A nanobody against a PRC-barrel domain-containing protein

The surface considered here, on a PRC-barrel domain-containing protein, consisted mainly of strands and their adjoining loops, where aliphatic side chains lay among polar and charged ones. Every structure and binding outcome below was predicted from modelling, not measured.

Target sequence: MTTGEAMPSIEAELYELSMPGRLLGKEVLDSRARRIGIVRSIRIAIHPTRSELIVKGAEVEFPVDFAKVDTVGTVVQLNSTVKEAEEIEVHDVIRLQKEVLDDIKSYLGAR

Starting nanobody sequence: EVQLVESGGGVVQPGGSLRLSCVASRIILGLYATAWYRQTPGNQRDWLATIRSSGSTDYADSVKGRFTVSRDNAKNTVYLQMNSLRPEDTALYYCRDAYKGYWGQGTLVTVSS

Predicted structure:
């Protein structure tokens, strides 16, 4: 869709966005080789266009600008650190992945 | 199980050079980021350098220009080339794999005259 006029900012969260491999539930690693969270969703804003990963961390969720994403494979590798992030342990991964799944179920059940 | 084994530490005079090696088993280092850290007694481990799966590198300000991290995929090995060593570089050096986040046993570097 092409537009030449000003529009209000529109934001959306995407839970099933496919890129090579699935993003939802992947571990996120920072530039210091620390595991900092799990991909929960992608937030897209329009006017202006911005794309962010929403990462579920140990205590808080935080956005990560796509410009910070280095590669996506088995994990999401970032090219920087994230101020809000704390390193998580392996047992946190399973818990956080379950929480992401529960979030999706709750969202779908409300509709 | 993933294991990381550091080697190449030793005693060197100020201004000298050492090359540390980190060899991994049961994981291909080129698939994930590998980082070097060091630790002195009574202190937390300090991040030094990272080589990402892409091959891009990052350095702490304290070692930039003196240390170089590199990877040899054929040997599944990550190196830390340390030049212009100073007494304050004396520490136990660790590599860390991003995938599991485990630390090796470390290799001791002593810089003294």
């Amino acid at each position: 869709m092409t537009t030449g006029e000003a529009m209000p900012s529109i934001e959306a969260e995407l839970y099933e966005l496919s890129m090579p491999g699935r993003l939802l539930g992947k571990e996120v690693l920072d530039s210091r080789a620390r595991r900092i969270g799990i991909v929960r969703s992608i937030r897209i804003a329009i006017h202006p266009t911005r794309s962010e990963l929403i990462v579920k961390g140990a205590e808080v969720e935080f956005p990560v600008d796509f410009a910070k994403v280095d590669t996506v494979g088995t994990v999401v590798q970032l090219n920087s650190t994230v101020k809000e992030a704390e390193e998580i342990e392996v047992h946190d991964v399973i818990r956080l992945q379950k929480e992401v799944l529960d979030d999706i179920k709750s969202y779908l059940g409300a509709r | 199980e993933v294991q990381l084994v550091e080697s190449g530490g030793g005693v060197v005079q100020p201004g000298g050079s050492l090359r540390l090696s980190c060899v991994a088993s049961r994981i291909i280092l080129g698939l994930y980021a590998t980082a070097w850290y060091r630790q002195t007694p009574g202190n937390q481990r300090d991040w030094l350098a990272t080589i990402r799966s892409s091959g891009s590198t990052d350095y702490a300000d304290s070692v930039k220009g003196r240390f170089t991290v590199s990877r040899d995929n054929a040997k599944n090995t990550v190196y830390l080339q340390m030049n212009s060593l100073r007494p304050e570089d004396t520490a136990l050096y660790y590599c860390r794999d991003a995938y599991k986040g485990y630390w090796g046993q470390g290799t001791l570097v002593t810089v003294s005259s």

Numbering runs sequentially along each chain and follows no antibody scheme. Each variant was compared with the parent sequence, the best design up to that point. The starting nanobody had no reliable placement on the target.

1. A98W, in CDR3, lowered predicted affinity. Tryptophan offers far more packing surface than alanine, but neither version could be placed with confidence, so no contact explained the loss.

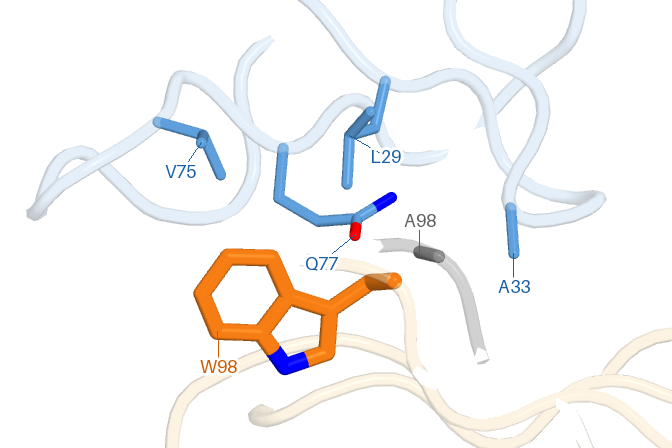
A98W, with the old side chain in gray, the new one in orange, and target L29, A33, V75 and Q77 in blue. Only one of the repeated predictions is pictured each time, with dashes for its possible hydrogen bonds; a bond that most other predictions lack is treated as absent in the text.

2. A33P, in CDR1, left predicted affinity about the same. The model now placed the binder, with the proline ring against target L29 and A33, but this nonpolar contact brought no clear gain and the change was not kept.

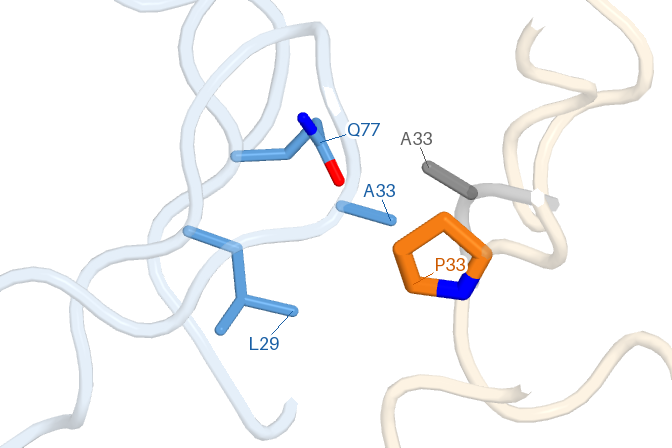
A33P with target L29, A33 and Q77.

3. With T50Q in CDR2, predicted binding was weaker. A longer amide replaced a short, branched side chain, but the binder's position remained uncertain, as did the cause.

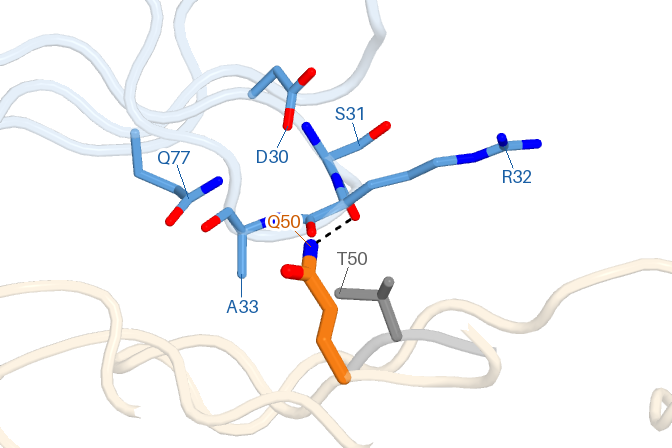
T50Q with target D30, S31, R32, A33 and Q77.

4. S54Q, also in CDR2, was predicted to destabilize the complex. The side chain grew while staying polar, and again there was no dependable interface to interpret.

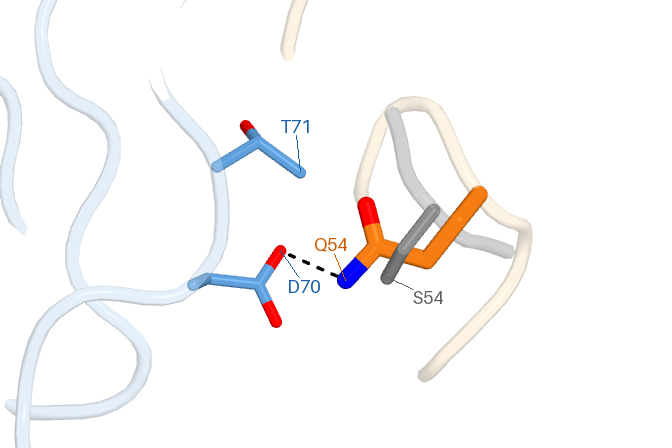
S54Q with target D70 and T71.

5. S54L/R96M/Y99H/K100R combined a CDR2 change with three in CDR3, and predicted affinity fell. No credible binding mode emerged, and no single change could be blamed. The starting design remained the parent sequence.

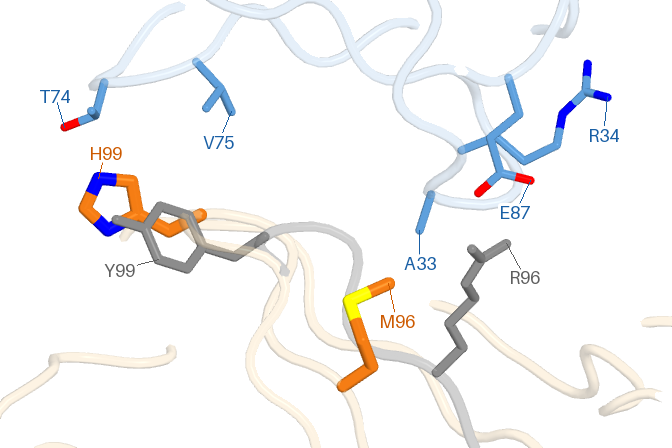
Y99H and R96M with target A33, R34, T74, V75 and E87.

6. With L31R/A33P/D58N/A98W, spanning all three CDRs, predicted affinity rose sharply, and this variant became the parent sequence. A defined interface appeared. In CDR1, R31 hydrogen-bonded to target T74, and P33 rested against target L29, A33 and Q77. In CDR2, N58 met target S31 and hydrogen-bonded to the backbone of target N79. In CDR3, W98 covered target L29, A33, R34 and E87, with hydrogen bonds to the backbone of target A33 and from its own backbone to target R35. Neither A33P nor A98W had helped alone, so the gain presumably required a combination or came from the other two changes.

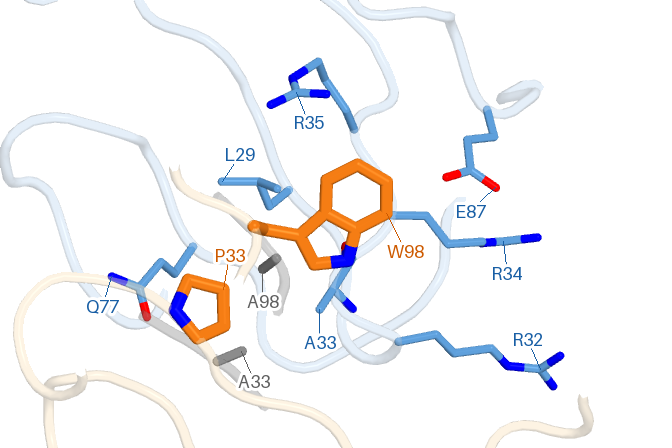
A98W and A33P with target L29, A33, R34, R35, Q77 and E87.

7. Y32E/S53Y/S56L/N58L, in CDR1 and CDR2, made predicted binding much weaker. In the parent sequence, binder Y32 lay against target T74 and V75, while binder S53, S56 and N58 hydrogen-bonded to target Q77, D70 and the N79 backbone, respectively. The variant had no reliable placement, plausibly because it put charge at a packing site and bulk where small polar groups had fitted.

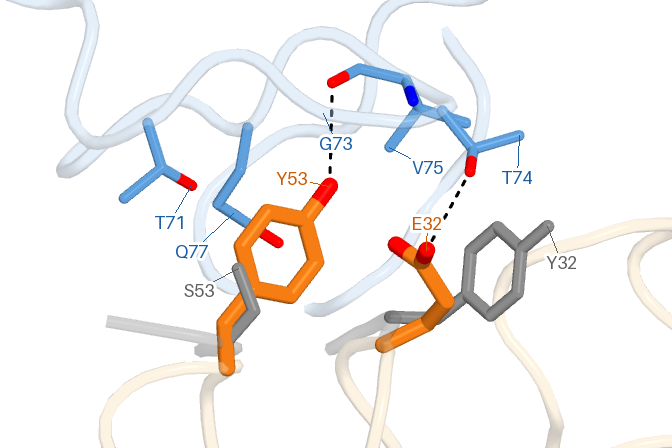
S53Y and Y32E with target T71, T74, V75 and Q77.

8. W98R, in CDR3, was predicted to destabilize the complex greatly, and the defined binding mode was lost. Arginine probably could not replace the broad indole face against target L29 and A33, and its charge may have been repelled by target R34 and R35. Tryptophan, unhelpful in the starting design, mattered in this setting.

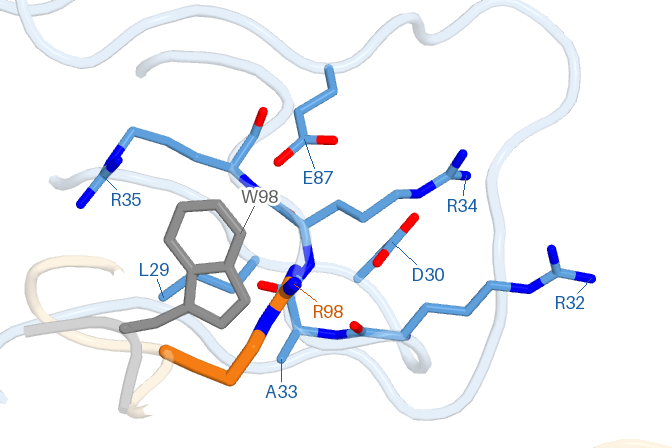
W98R overlaid on the parent sequence's pose, with target L29, A33, R34, R35 and E87.

9. G30S, in CDR1, gave higher predicted affinity and was carried forward. Neither residue made a lasting target contact, so any effect was probably indirect, perhaps through a less flexible loop. In the new model, binder R31 only grazed target Q77, and binder W98 lay against target E27, L29, R35 and V75.

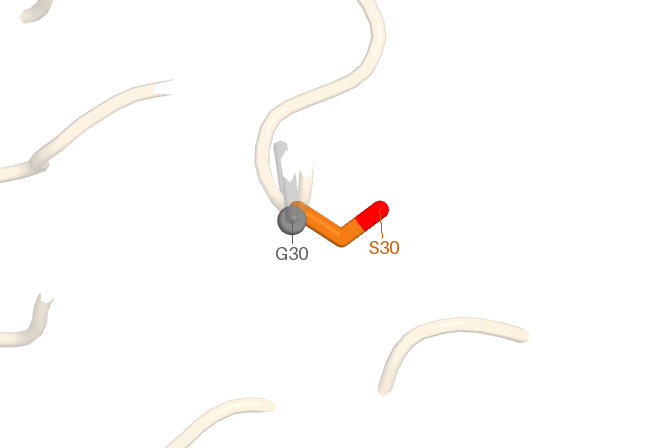
G30S, with no target residue near enough to be drawn.

10. After A35M, in CDR1, predicted affinity fell steeply. The alanine had just brushed target R32 and A33, and with methionine the binder could not be placed confidently. That light contact may have marked a space too tight for a longer side chain.

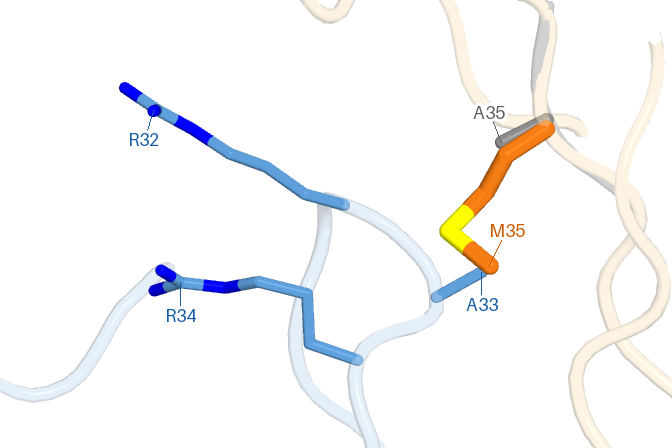
A35M overlaid on the parent sequence's pose, with target R32, A33 and R34.

11. R31I/P33E/N58S/W98A, across the three CDRs, gave much lower predicted affinity and no dependable interface. It removed both the proline and tryptophan rings that had covered target L29, along with the amide that reached the target N79 backbone. Lost packing was a likely cause, although the four changes could not be separated.

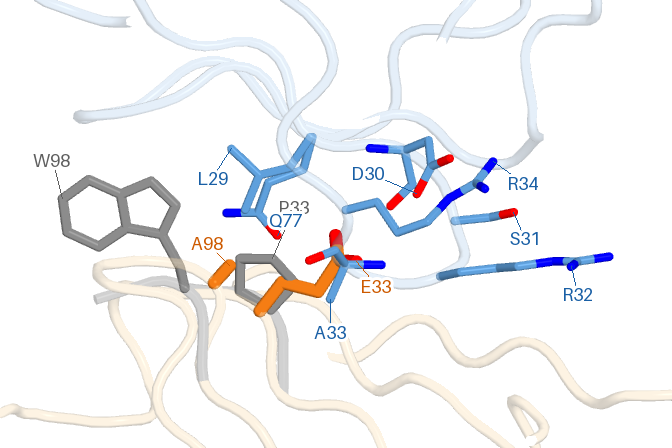
W98A and P33E overlaid on the parent sequence's pose, with target L29, A33, R34 and Q77.

12. With R52T in CDR2, predicted binding was far weaker. The arginine had stretched along target D70, Q77 and N79, forming a salt bridge with D70 and a hydrogen bond to the target L78 backbone. Threonine presumably lacked both the reach and the charge, and the binder's placement became uncertain.

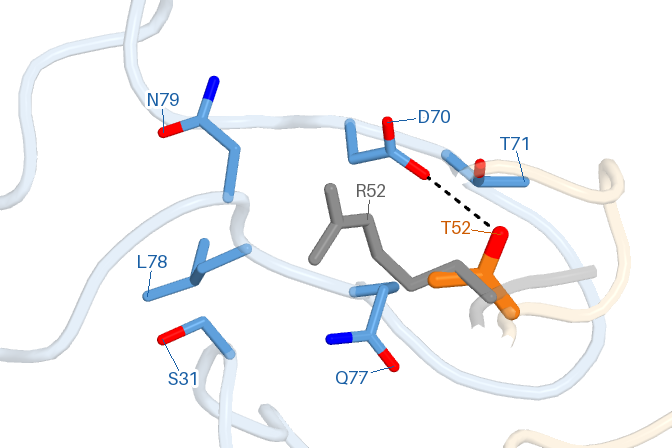
R52T with target D70, Q77, L78 and N79.

13. S54V, in CDR2, lowered predicted affinity substantially. The binder still docked, but the serine's hydrogen bond to target D70 gave way to valine packing against target T71. The new contact apparently did not compensate for depriving a carboxylate of a hydroxyl partner.

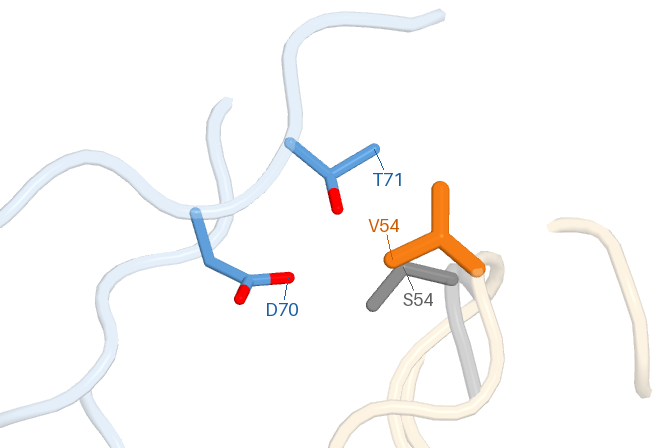
S54V with target D70 and T71.

14. R96P, in CDR3, was predicted to stabilize the complex and entered the parent sequence. The arginine had formed a salt bridge with target E87, whereas proline made no persistent contact, so the contacts at this position did not explain the gain. Proline may have favored a useful loop shape, and salt bridges can contribute little once the cost of shedding water is paid.

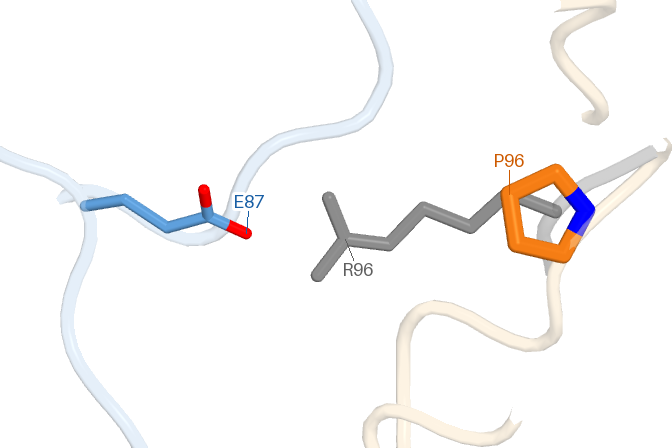
R96P with target E87.

15. Y32F/S53E/S56Y/Y99F touched all three CDRs, and predicted affinity fell sharply, leaving no reliable placement. Phenylalanine could in principle have preserved binder Y32's packing on target T74 and V75, and the hydrogen bond from binder Y99's backbone to target R35. Suspicion therefore fell more on replacing the serines that bonded to target Q77 and D70, though neither change was tested alone.

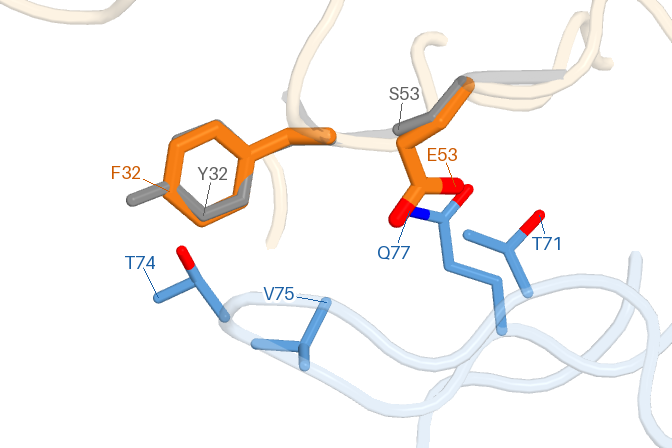
Y32F and S53E overlaid on the parent sequence's pose, with target T71, T74, V75 and Q77.

16. For Y32V/S53K/N58T/Y99F, again across the CDRs, predicted binding was much weaker and the interface unresolved. The variant gave up the aromatic ring against target T74 and V75 and altered the side chains bonded to target Q77 and N79. Any of these might have mattered, as might Y99F near target R35.

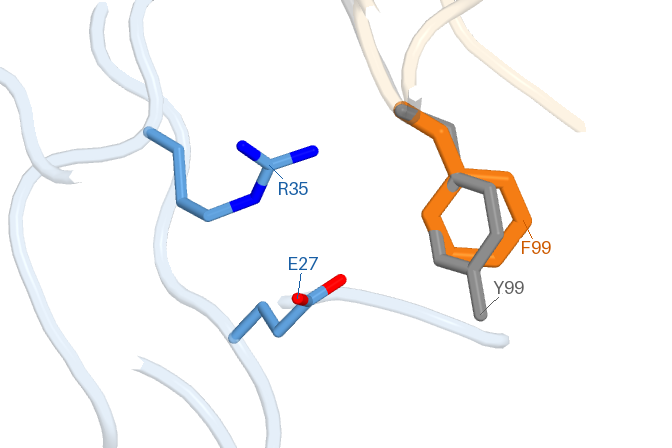
Y99F with target E27 and R35.

17. T50E, in CDR2, was predicted to destabilize the complex severely. Threonine had nestled against target S31 and hydrogen-bonded to its backbone, while the glutamate variant had no clear binding mode. A longer, charged side chain probably fitted poorly so close to the target loop.

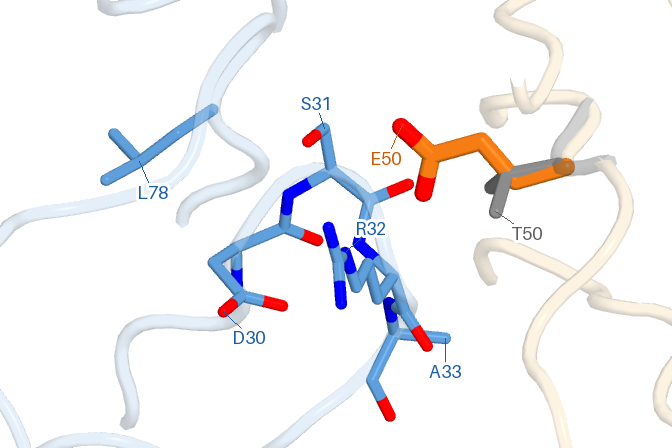
T50E overlaid on the parent sequence's pose, with target D30, S31, R32 and L78.

The best design overall was variant 14, which carried G30S/L31R/A33P/D58N/R96P/A98W. Its interface was modelled with confidence, and its predicted affinity was far higher than that of the starting nanobody.

Final sequence: EVQLVESGGGVVQPGGSLRLSCVASRIILSRYPTAWYRQTPGNQRDWLATIRSSGSTNYADSVKGRFTVSRDNAKNTVYLQMNSLRPEDTALYYCPDWYKGYWGQGTLVTVSS

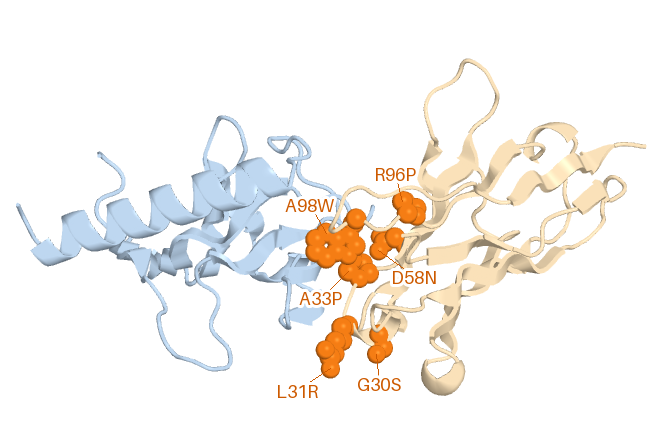
The final complex, with the target in pale blue, the binder in pale orange, and side chains that differ from the start as orange spheres.

The predictions favored a binder that laid rings over the target's nonpolar patch: P33 on target L29 and A33, W98 on target L29, V75 and R35, and Y32 on target T74 and V75. Beside this patch they favored a polar CDR2, with the long, positive R52 and the small hydroxyl-bearing S54 and S56 around target D70, S53 at target Q77, and T50 and N58 against target S31. Backbone hydrogen bonds from binder R31 and Y99 reached target Q77 and R35, respectively, and framework Y37 and W47 met target R32. Serine at binder position 30 and proline at 96 helped without steady contact.

The predictions disfavored methionine in place of the small alanine at binder position 35, longer polar side chains at 50, a short neutral residue at 52, loss of the serine at 54, and arginine in place of the aromatic ring at 98. Combined changes that replaced both Y32 and S53 also gave consistently weaker predicted binding.